Side-chain swaps in a nanobody designed against ribosomal protein bL21

The target was large ribosomal subunit protein bL21 from Natranaerobius thermophilus.

Target sequence: MYAVIETGGKQYKVSEGDVLEIEKLSQETEEQVTFDKVLLVKDDENVKVGTPVLEEAQVEGTVLEHGKGEKVTVFKYKPKKNYRRKQGHRQPFSKVKIDKIKLNG

Starting nanobody, numbered sequentially along the chain: DVQLVESGGGLVQAGGSLRLSCAASGFTGGFLIAYWGRQAPGKGREWVSGILGIDGETYYADSVKGRFTISRDNAKNTLYLQMNNLKPEDTALYYCARIARDGDLTVYWGQGTQVTVSS

The two are predicted to dock like this:
């Protein structure tokens, strides 16, 4: 069973138990977060697709930590010799464990 | 201007095959979800098959599993539905839809193409 959610302008395919790095959330560590922009939920026998959002679906998670990645790429061409076109960037992020995918009914 | 145009519908005998196409134009990005739906006379809309933009995974309604195959051609920005072993209950207006990646989850719809399966 998995869902596709939209948060922070990005989409994630998630299953219960997954740990994601997503755009930084305002919730603190160990707080619950609810993702209500659920685009699709699929299990073995059924699939529900939103138009655009499944109003009856929610994805619950717990914030594990916040952090920062690599530095921002806006100056990438000045340090061309650093070979940064494929590297990560320092962006604020939250690590979230997906606890439950709820489909109303 | 964004547009989805279905084609490939028609009259076919039971057991036959049709291939539907959905040409997309005017979109500046990919899609989150692209799918086919259908509406039979006197019935509500039924979801048929879809593709996730994220990883290309495909999914099917139980009524069409093993008979229909969804695919895409990214170079032509076109979605396909290969329909084999057609049955009279597959008779419907078939339409494509997509949730655009670059909007506020805007859903775009085609006008549909009619598929009629005679016994």
């Amino acid at each position: 069973m998995y869902a596709v959610i939209e948060t922070g302008g990005k989409q994630y395919k998630v299953s219960e138990g997954d740990v994601l790095e997503i755009e930084k959330l305002s919730q603190e560590t160990e707080e619950q977060v609810t993702f209500d922009k659920v685009l699709l939920v699929k299990d073995d026998e059924n699939v529900k697709v939103g138009t655009p959002v499944l109003e009856e679906a929610q994805v619950e998670g717990t914030v594990l930590e916040h952090g920062k990645g690599e530095k921002v790429t806006v100056f990438k061409y000045k340090p061309k010799k650093n070979y940064r076109r494929k590297q990560g960037h320092r962006q604020p992020f939250s690590k979230v464990k997906i606890d439950k995918i709820k489909l109303n009914g | 201007d964004v547009q989805l145009v279905e084609s490939g519908g028609g009259l076919v005998q039971a057991g036959g095959s049709l291939r539907l196409s959905c040409a997309a134009s005017g979109f500046t990005g990919g899609f989150l979800i692209a799918y086919w739906g259908r509406q039979a006379p006197g019935k509500g809309r039924e979801w048929v098959s879809g593709i996730l933009g994220i990883d290309g995974e495909t999914y099917y309604a139980d009524s069409v599993k093993g008979r229909f195959t969804i695919s895409r051609d990214n170079a032509k920005n076109t979605l396909y539905l290969q329909m084999n072993n057609l049955k009279p209950e597959d008779t419907a207006l078939y339409y494509c839809a997509r949730i655009a990646r670059d909007g506020d989850l805007t859903v775009y719809w085609g006008q549909g193409t009619q598929v009629t399966v005679s016994s």

All structures and effects on binding described here were computed, not measured, and each outcome reflects how a predictive model judged the interface.

The first candidate had tryptophan in place of Glu57 in the nanobody's CDR2, and tyrosines in place of Ile99 and Val107 in CDR3. The starting design had no reliable placement on the target, so the old residues' partners were unknown. The candidate ranked lower than the start. It too lacked a dependable pose, leaving the decline unexplained.

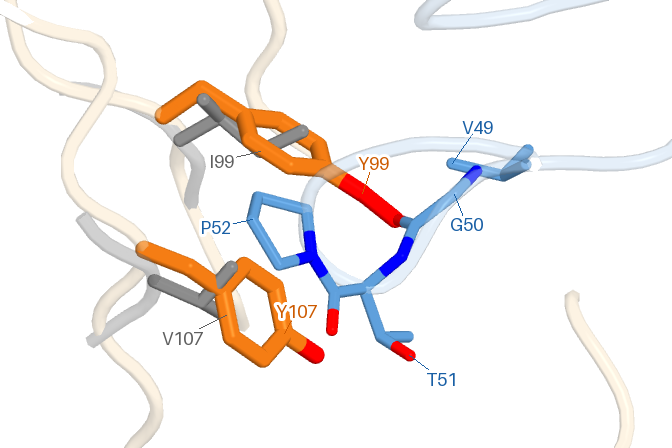
Tyrosines in place of Ile99 and Val107 near target Val49 to Pro52, with old side chains gray, new ones orange and target residues blue. Throughout, dashed lines are the polar contacts of just the one model drawn; the text goes by what most predictions agree on, which may be fewer bonds.

Leucines in place of Ile33 and Tyr35 in CDR1 came next, with phenylalanine in place of Leu105 in CDR3. Together they were predicted to be neutral. No contacts could be assigned, and the starting design remained the incumbent.

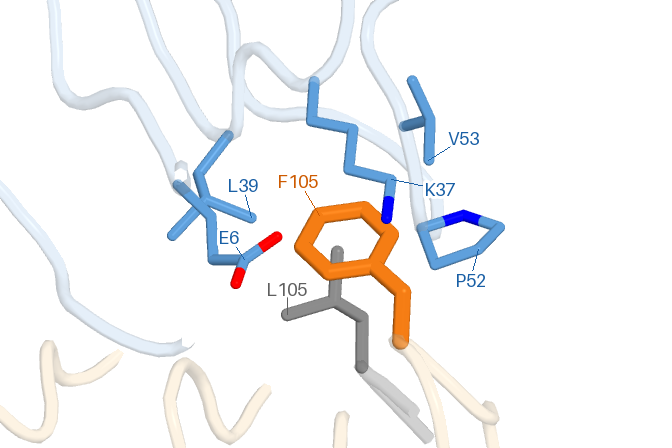
Phenylalanine in place of Leu105, near target Glu6, Lys37, Leu39 and Pro52.

With tryptophan in place of Leu105 as the only swap, the modelled interaction got weaker. The nanobody's position stayed too uncertain to suggest why.

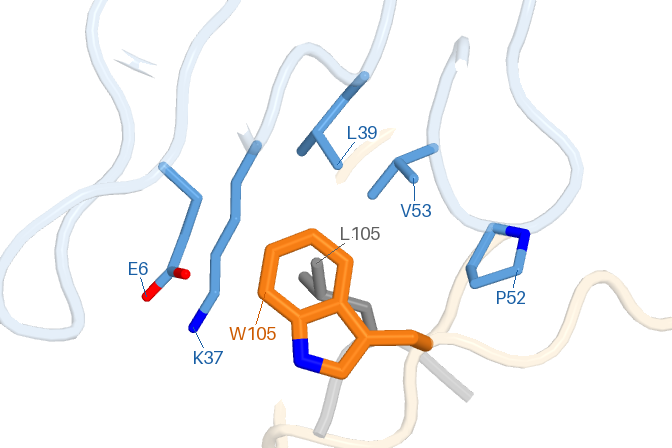
Tryptophan in place of Leu105, near target Glu6, Lys37, Leu39 and Pro52.

Serine in place of Gly29 added a small polar side chain to CDR1. The ranking was essentially unchanged, and the pose remained unresolved.

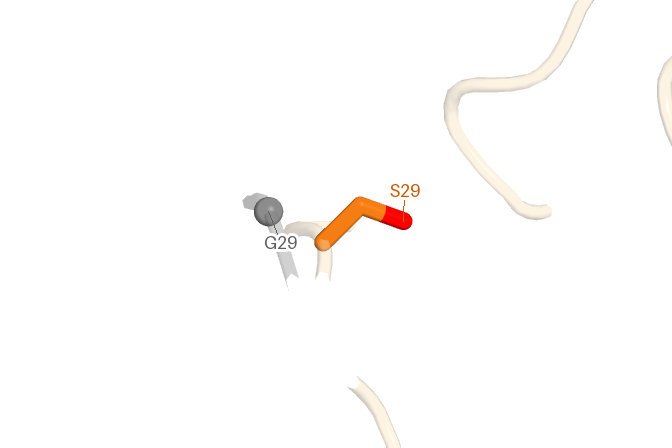
Serine in place of Gly29, with no target residue near enough to draw.

Proline was then put in place of Leu32, another CDR1 residue without assignable partners. The modelled interface improved, and this candidate became the incumbent. A credible pose emerged, with Pro32 against target Gln11 and Leu39. Proline restricts the backbone and may have steadied the loop, or its compact ring may simply have fitted better than branched leucine.

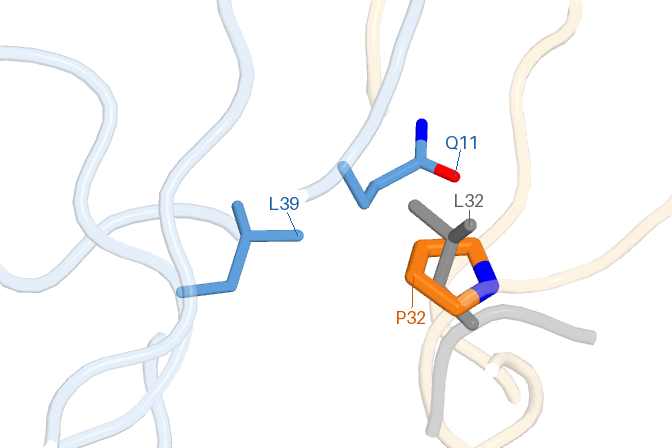
Proline in place of Leu32, near target Gln11 and Leu39.

The next swap was asparagine in place of Glu57, which had packed against and hydrogen-bonded to target Tyr2 while forming a salt bridge with target Lys13. It was predicted to be strongly deleterious, and the defined pose was lost. Shorter and uncharged, asparagine cannot form that salt bridge, which probably helped anchor CDR2.

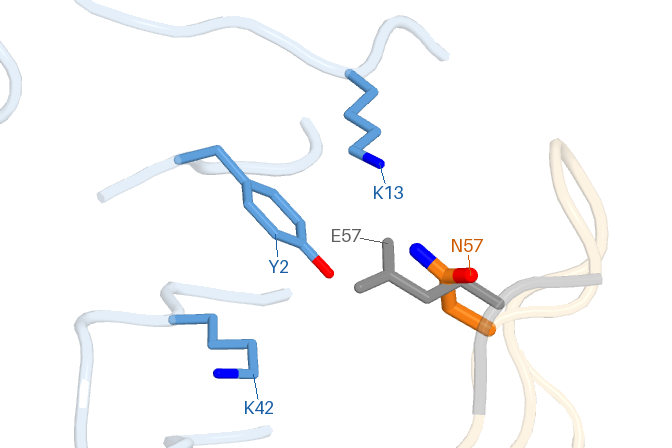
Asparagine in place of Glu57, near target Tyr2, Lys13 and Lys42.

Valine in place of Leu52 altered a CDR2 residue that rested on target Tyr2 and Val4. This candidate ranked below the incumbent and could not be placed reliably. Valine may have been too short to reach those strand residues.

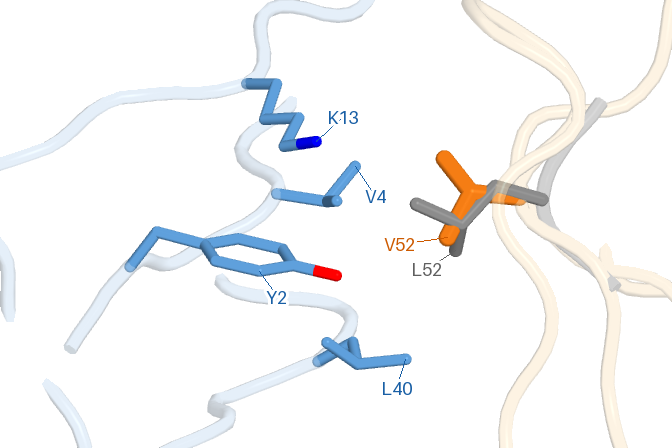
Valine in place of Leu52, near target Tyr2, Val4, Lys13 and Leu40.

Phenylalanine in place of Pro32 was combined with glutamines in place of Glu57 and Ile99. On the target, the proline had touched Gln11 and Leu39, the glutamate Tyr2 and Lys13, and the isoleucine Pro52. The modelled interface deteriorated sharply, and no trustworthy pose remained. Losing the charge at position 57 was a plausible cause, given the asparagine result, but the swaps could not be separated.

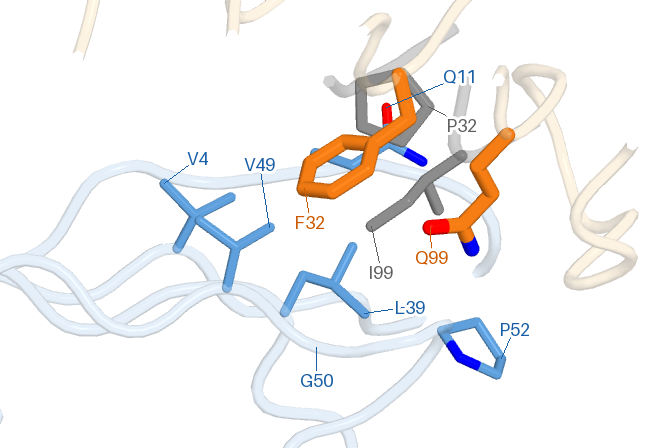
Phenylalanine in place of Pro32 and glutamine in place of Ile99, near target Gln11, Leu39 and Pro52.

Phenylalanine in place of Thr106, a CDR3 residue that only grazed target Pro52, was predicted to be neutral and was not retained. The ring likewise only brushed that proline, suggesting that its bulk went unused. Some CDR2 contacts with target Tyr2 and Lys13 also changed.

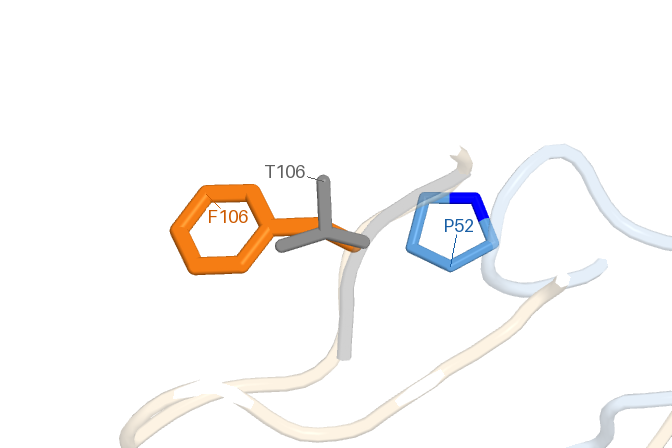
Phenylalanine in place of Thr106, near target Pro52.

Another candidate carried tyrosine in place of Ile33, leucine in place of Tyr59 in CDR2, and phenylalanine in place of Leu105. On the target, the isoleucine had covered Leu39, Leu40 and Val49, the old tyrosine Leu40, Val47 and Val49, and the old leucine Glu6 and Pro52. The set was predicted to destabilize the complex. Tyr33 made a backbone hydrogen bond with target Gln11, and Phe105 additionally reached target Lys37, Leu39 and Val53. However, Leu59 traded the target valines for Lys42, and the nanobody's Pro32 lost its contacts. The lost packing may have outweighed the gains.

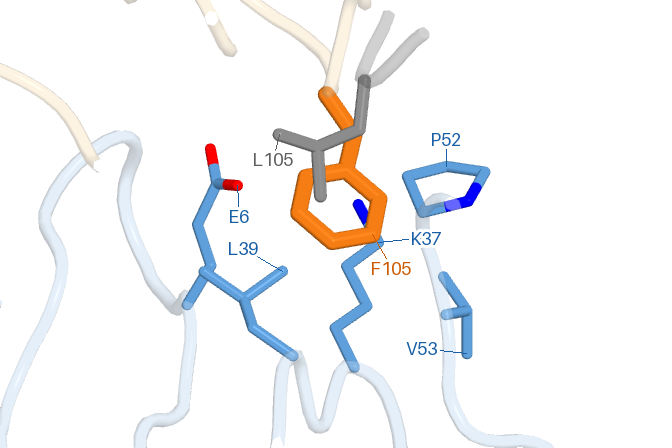
Phenylalanine in place of Leu105, near target Glu6, Lys37, Leu39, Pro52 and Val53.

Leucine in place of Ile33 and aspartate in place of Glu57 were tried with serine in place of Asp102 in CDR3. Ile33 had sat on the target's hydrophobic strand residues and Glu57 on target Tyr2 and Lys13, while Asp102 had no lasting partner. The modelled interaction got weaker. Asp57 kept the salt bridge but lost target Tyr2, Leu33 only skimmed target Leu39 and Val49, and Ser102 stayed free. New salt bridges elsewhere did not compensate, hinting that reach and shape mattered alongside charge.

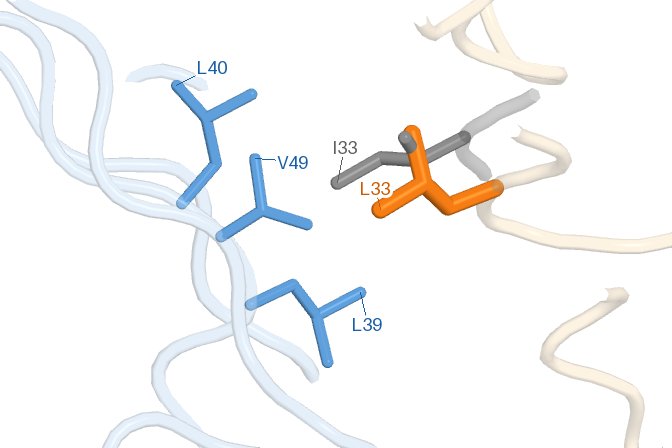
Leucine in place of Ile33, near target Leu39, Leu40 and Val49.

Leucine in place of Ile33 recurred with tyrosine in place of Phe31 and methionine in place of Ala34, two CDR1 residues that did not consistently touch the target. The candidate ranked about level with the incumbent, which was kept. Tyr31 and Met34 remained unengaged, and Leu33 packed only against target Val49, so reduced contact there seemed tolerable in this setting.

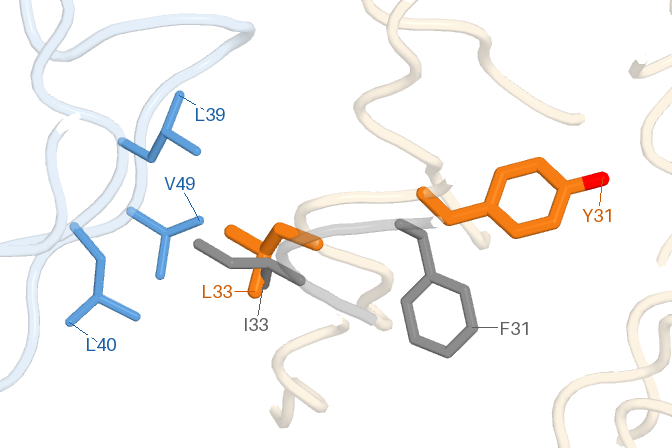
Leucine in place of Ile33 and tyrosine in place of Phe31, shown with target Leu39, Leu40 and Val49.

Serine in place of Pro32 and leucine in place of Ile33, both at positions touching target Leu39, accompanied alanine in place of Val107, which lay against target Thr51 and Pro52. The predicted effect was neutral, and the incumbent stood. The nanobody shifted, with Ser32 hydrogen-bonding to target Gln11, Leu33 making only glancing contact and Ala107 disengaging. New polar contacts may have offset the lost packing.

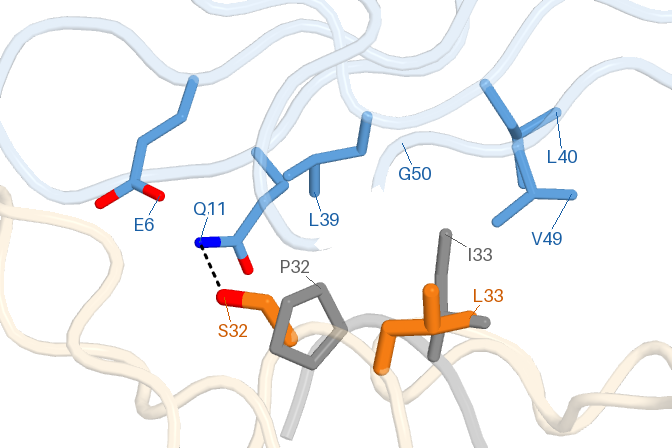
Serine in place of Pro32 and leucine in place of Ile33, near target Gln11, Leu39 and Val49.

Tyrosine in place of Arg101 changed a CDR3 residue that packed against target Glu6 and formed a salt bridge with it. The modelled interaction held steady, and the candidate was not adopted. Tyr101 lay against target Glu6 and Gly9, so ring packing apparently substituted for the charge pair.

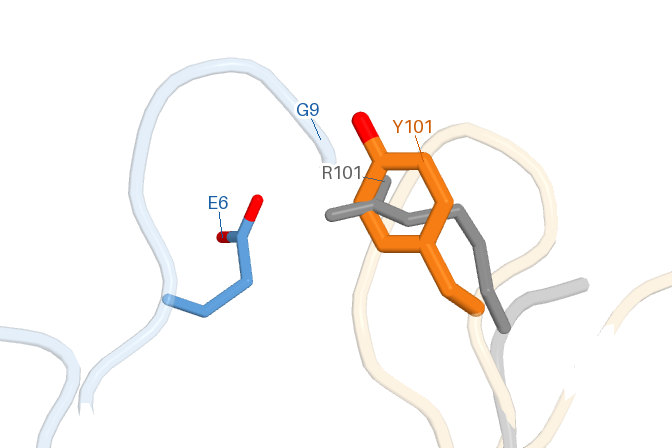
Tyrosine in place of Arg101, near target Glu6 and Gly9.

Serine in place of Gly53, a CDR2 residue with no regular partner, came with leucine in place of Ile99 and isoleucine in place of Leu105. Both old CDR3 residues had touched target Pro52, and Leu105 also target Glu6. The combination was predicted to be deleterious. Ser53 found no partner and Leu99 added target Leu39, but Ile105 lost target Pro52. Thinner packing there and in the other two CDRs may have been responsible.

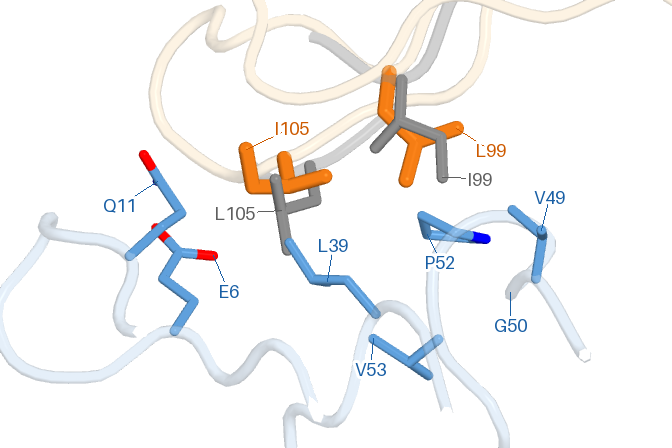
Isoleucine in place of Leu105 and leucine in place of Ile99, near target Glu6, Leu39 and Pro52.

Phenylalanine in place of Pro32 was next joined by tyrosine in place of Arg101 and leucine in place of Val107. The old residues had contacted, respectively, target Gln11 and Leu39, target Glu6, and target Thr51 and Pro52. These swaps were predicted to stabilize the complex, and all were carried forward. Phe32 kept the proline's partners and added target Glu6 and Lys10, Tyr101 met target Glu6 and Gly9, and Leu107 kept the valine's partners. The nanobody's Asp104 and Leu105 also engaged target Lys37. Broader coverage by Phe32 was a possible reason, although this candidate did not isolate it.

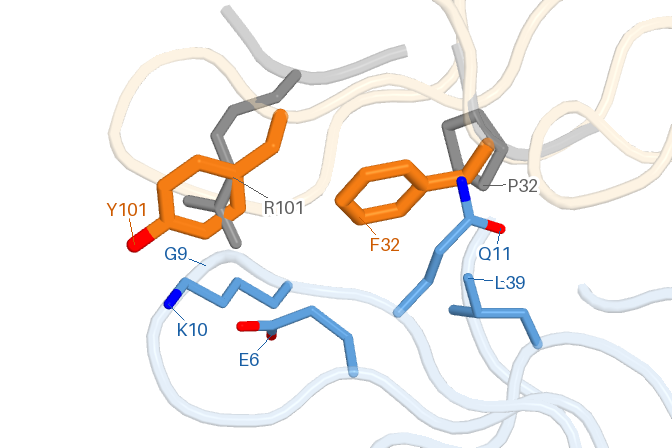
Phenylalanine in place of Pro32 and tyrosine in place of Arg101, near target Glu6, Gly9, Lys10, Gln11 and Leu39.

Methionine was put in place of Tyr59, which had rested on target Leu40, Val47 and Val49. The modelled interaction got stronger, making this the incumbent. Met59 packed against target Leu40, Lys42 and Val47, while the salt bridge from Asp104 to target Lys37 disappeared. The flexible, unbranched chain may have fitted this patch better, reaching the lysine without giving up target Val47 as leucine had.

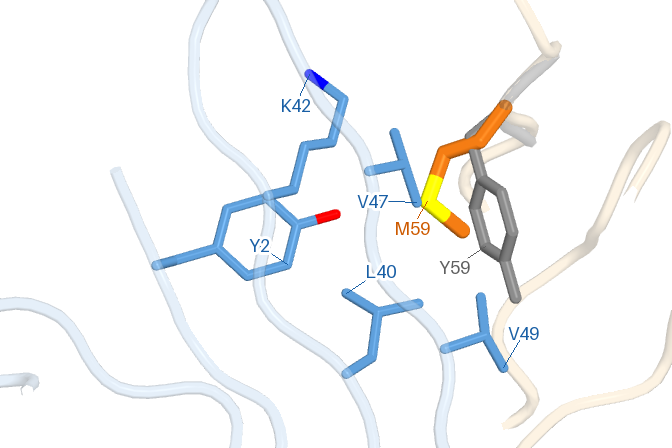
Methionine in place of Tyr59, near target Leu40, Lys42, Val47 and Val49.

Proline in place of Phe32 altered the residue now lying against target Glu6, Gln11 and Leu39. The candidate ranked far lower. Pro32 retained the latter two but not Glu6, and the nanobody's Leu52 lost target Lys13. This single swap showed that the predictions depended heavily on phenylalanine here, probably because its larger ring covered more surface.

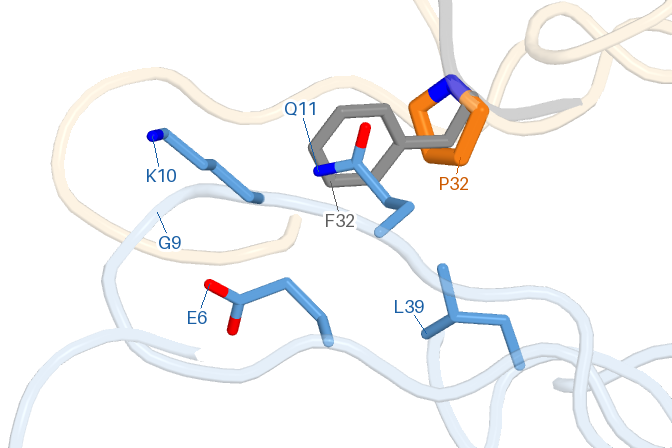
Proline in place of Phe32, near target Glu6, Gln11 and Leu39.

Valine in place of Thr106 exchanged a hydroxyl for a methyl group on a residue in marginal contact with target Pro52. The modelled interface deteriorated. Val106 had no persistent partner, Leu105 lost target Pro52, and Asp104 approached the like-charged target Glu6. The cost was therefore probably indirect, arising from a rearranged CDR3.

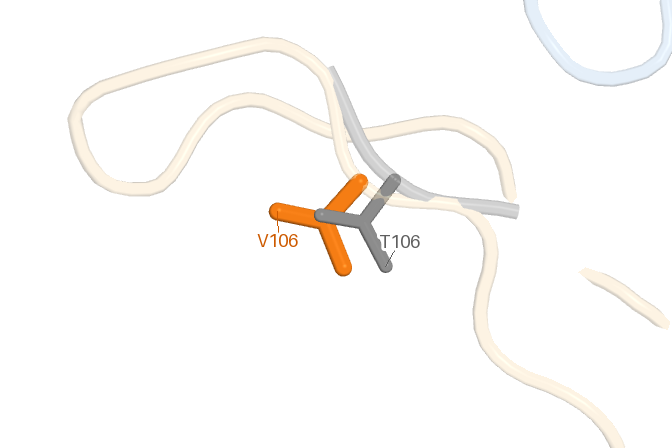
Valine in place of Thr106, with no target residue near enough to draw.

The best design overall carried Phe32, Met59, Tyr101 and Leu107. It ranked far higher than the start, and its interface was predicted with moderate confidence.

Final sequence: DVQLVESGGGLVQAGGSLRLSCAASGFTGGFFIAYWGRQAPGKGREWVSGILGIDGETMYADSVKGRFTISRDNAKNTLYLQMNNLKPEDTALYYCARIAYDGDLTLYWGQGTQVTVSS

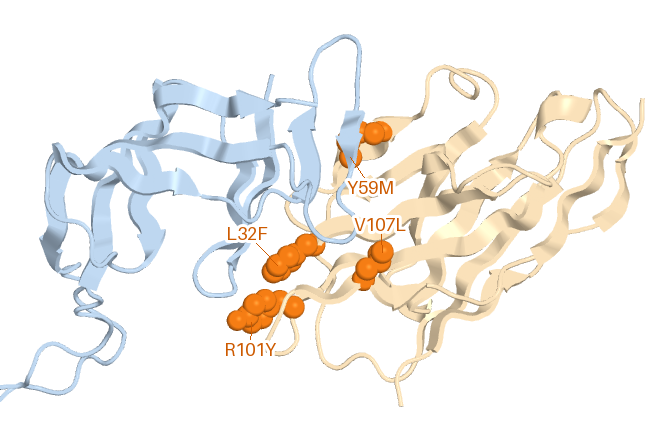
The final complex, with the target pale blue, the nanobody pale orange and side chains that differ from the start as orange spheres.

Overall, the predictions favored nonpolar coverage of the target's strands, flanked by acidic residues. The best-supported nanobody choices were an aromatic Phe32 over target Glu6, Gln11 and Leu39, a flexible Met59 on target Leu40, Lys42 and Val47, and a Leu52 long enough to reach target Tyr2 and Val4. Equally, Glu57 supplied the charge and reach to pair with target Lys13 and Lys42 and hydrogen-bond to target Tyr2. On less direct evidence, the predictions favored Ile33 on the hydrophobic strands, aliphatic residues at 99, 105 and 107 around target Pro52, and either tyrosine or arginine at 101 beside target Glu6. They disfavored neutralizing or shortening Glu57, shrinking Phe32 to proline or Leu52 to valine, valine at 106 and, in the starting design, tryptophan at 105.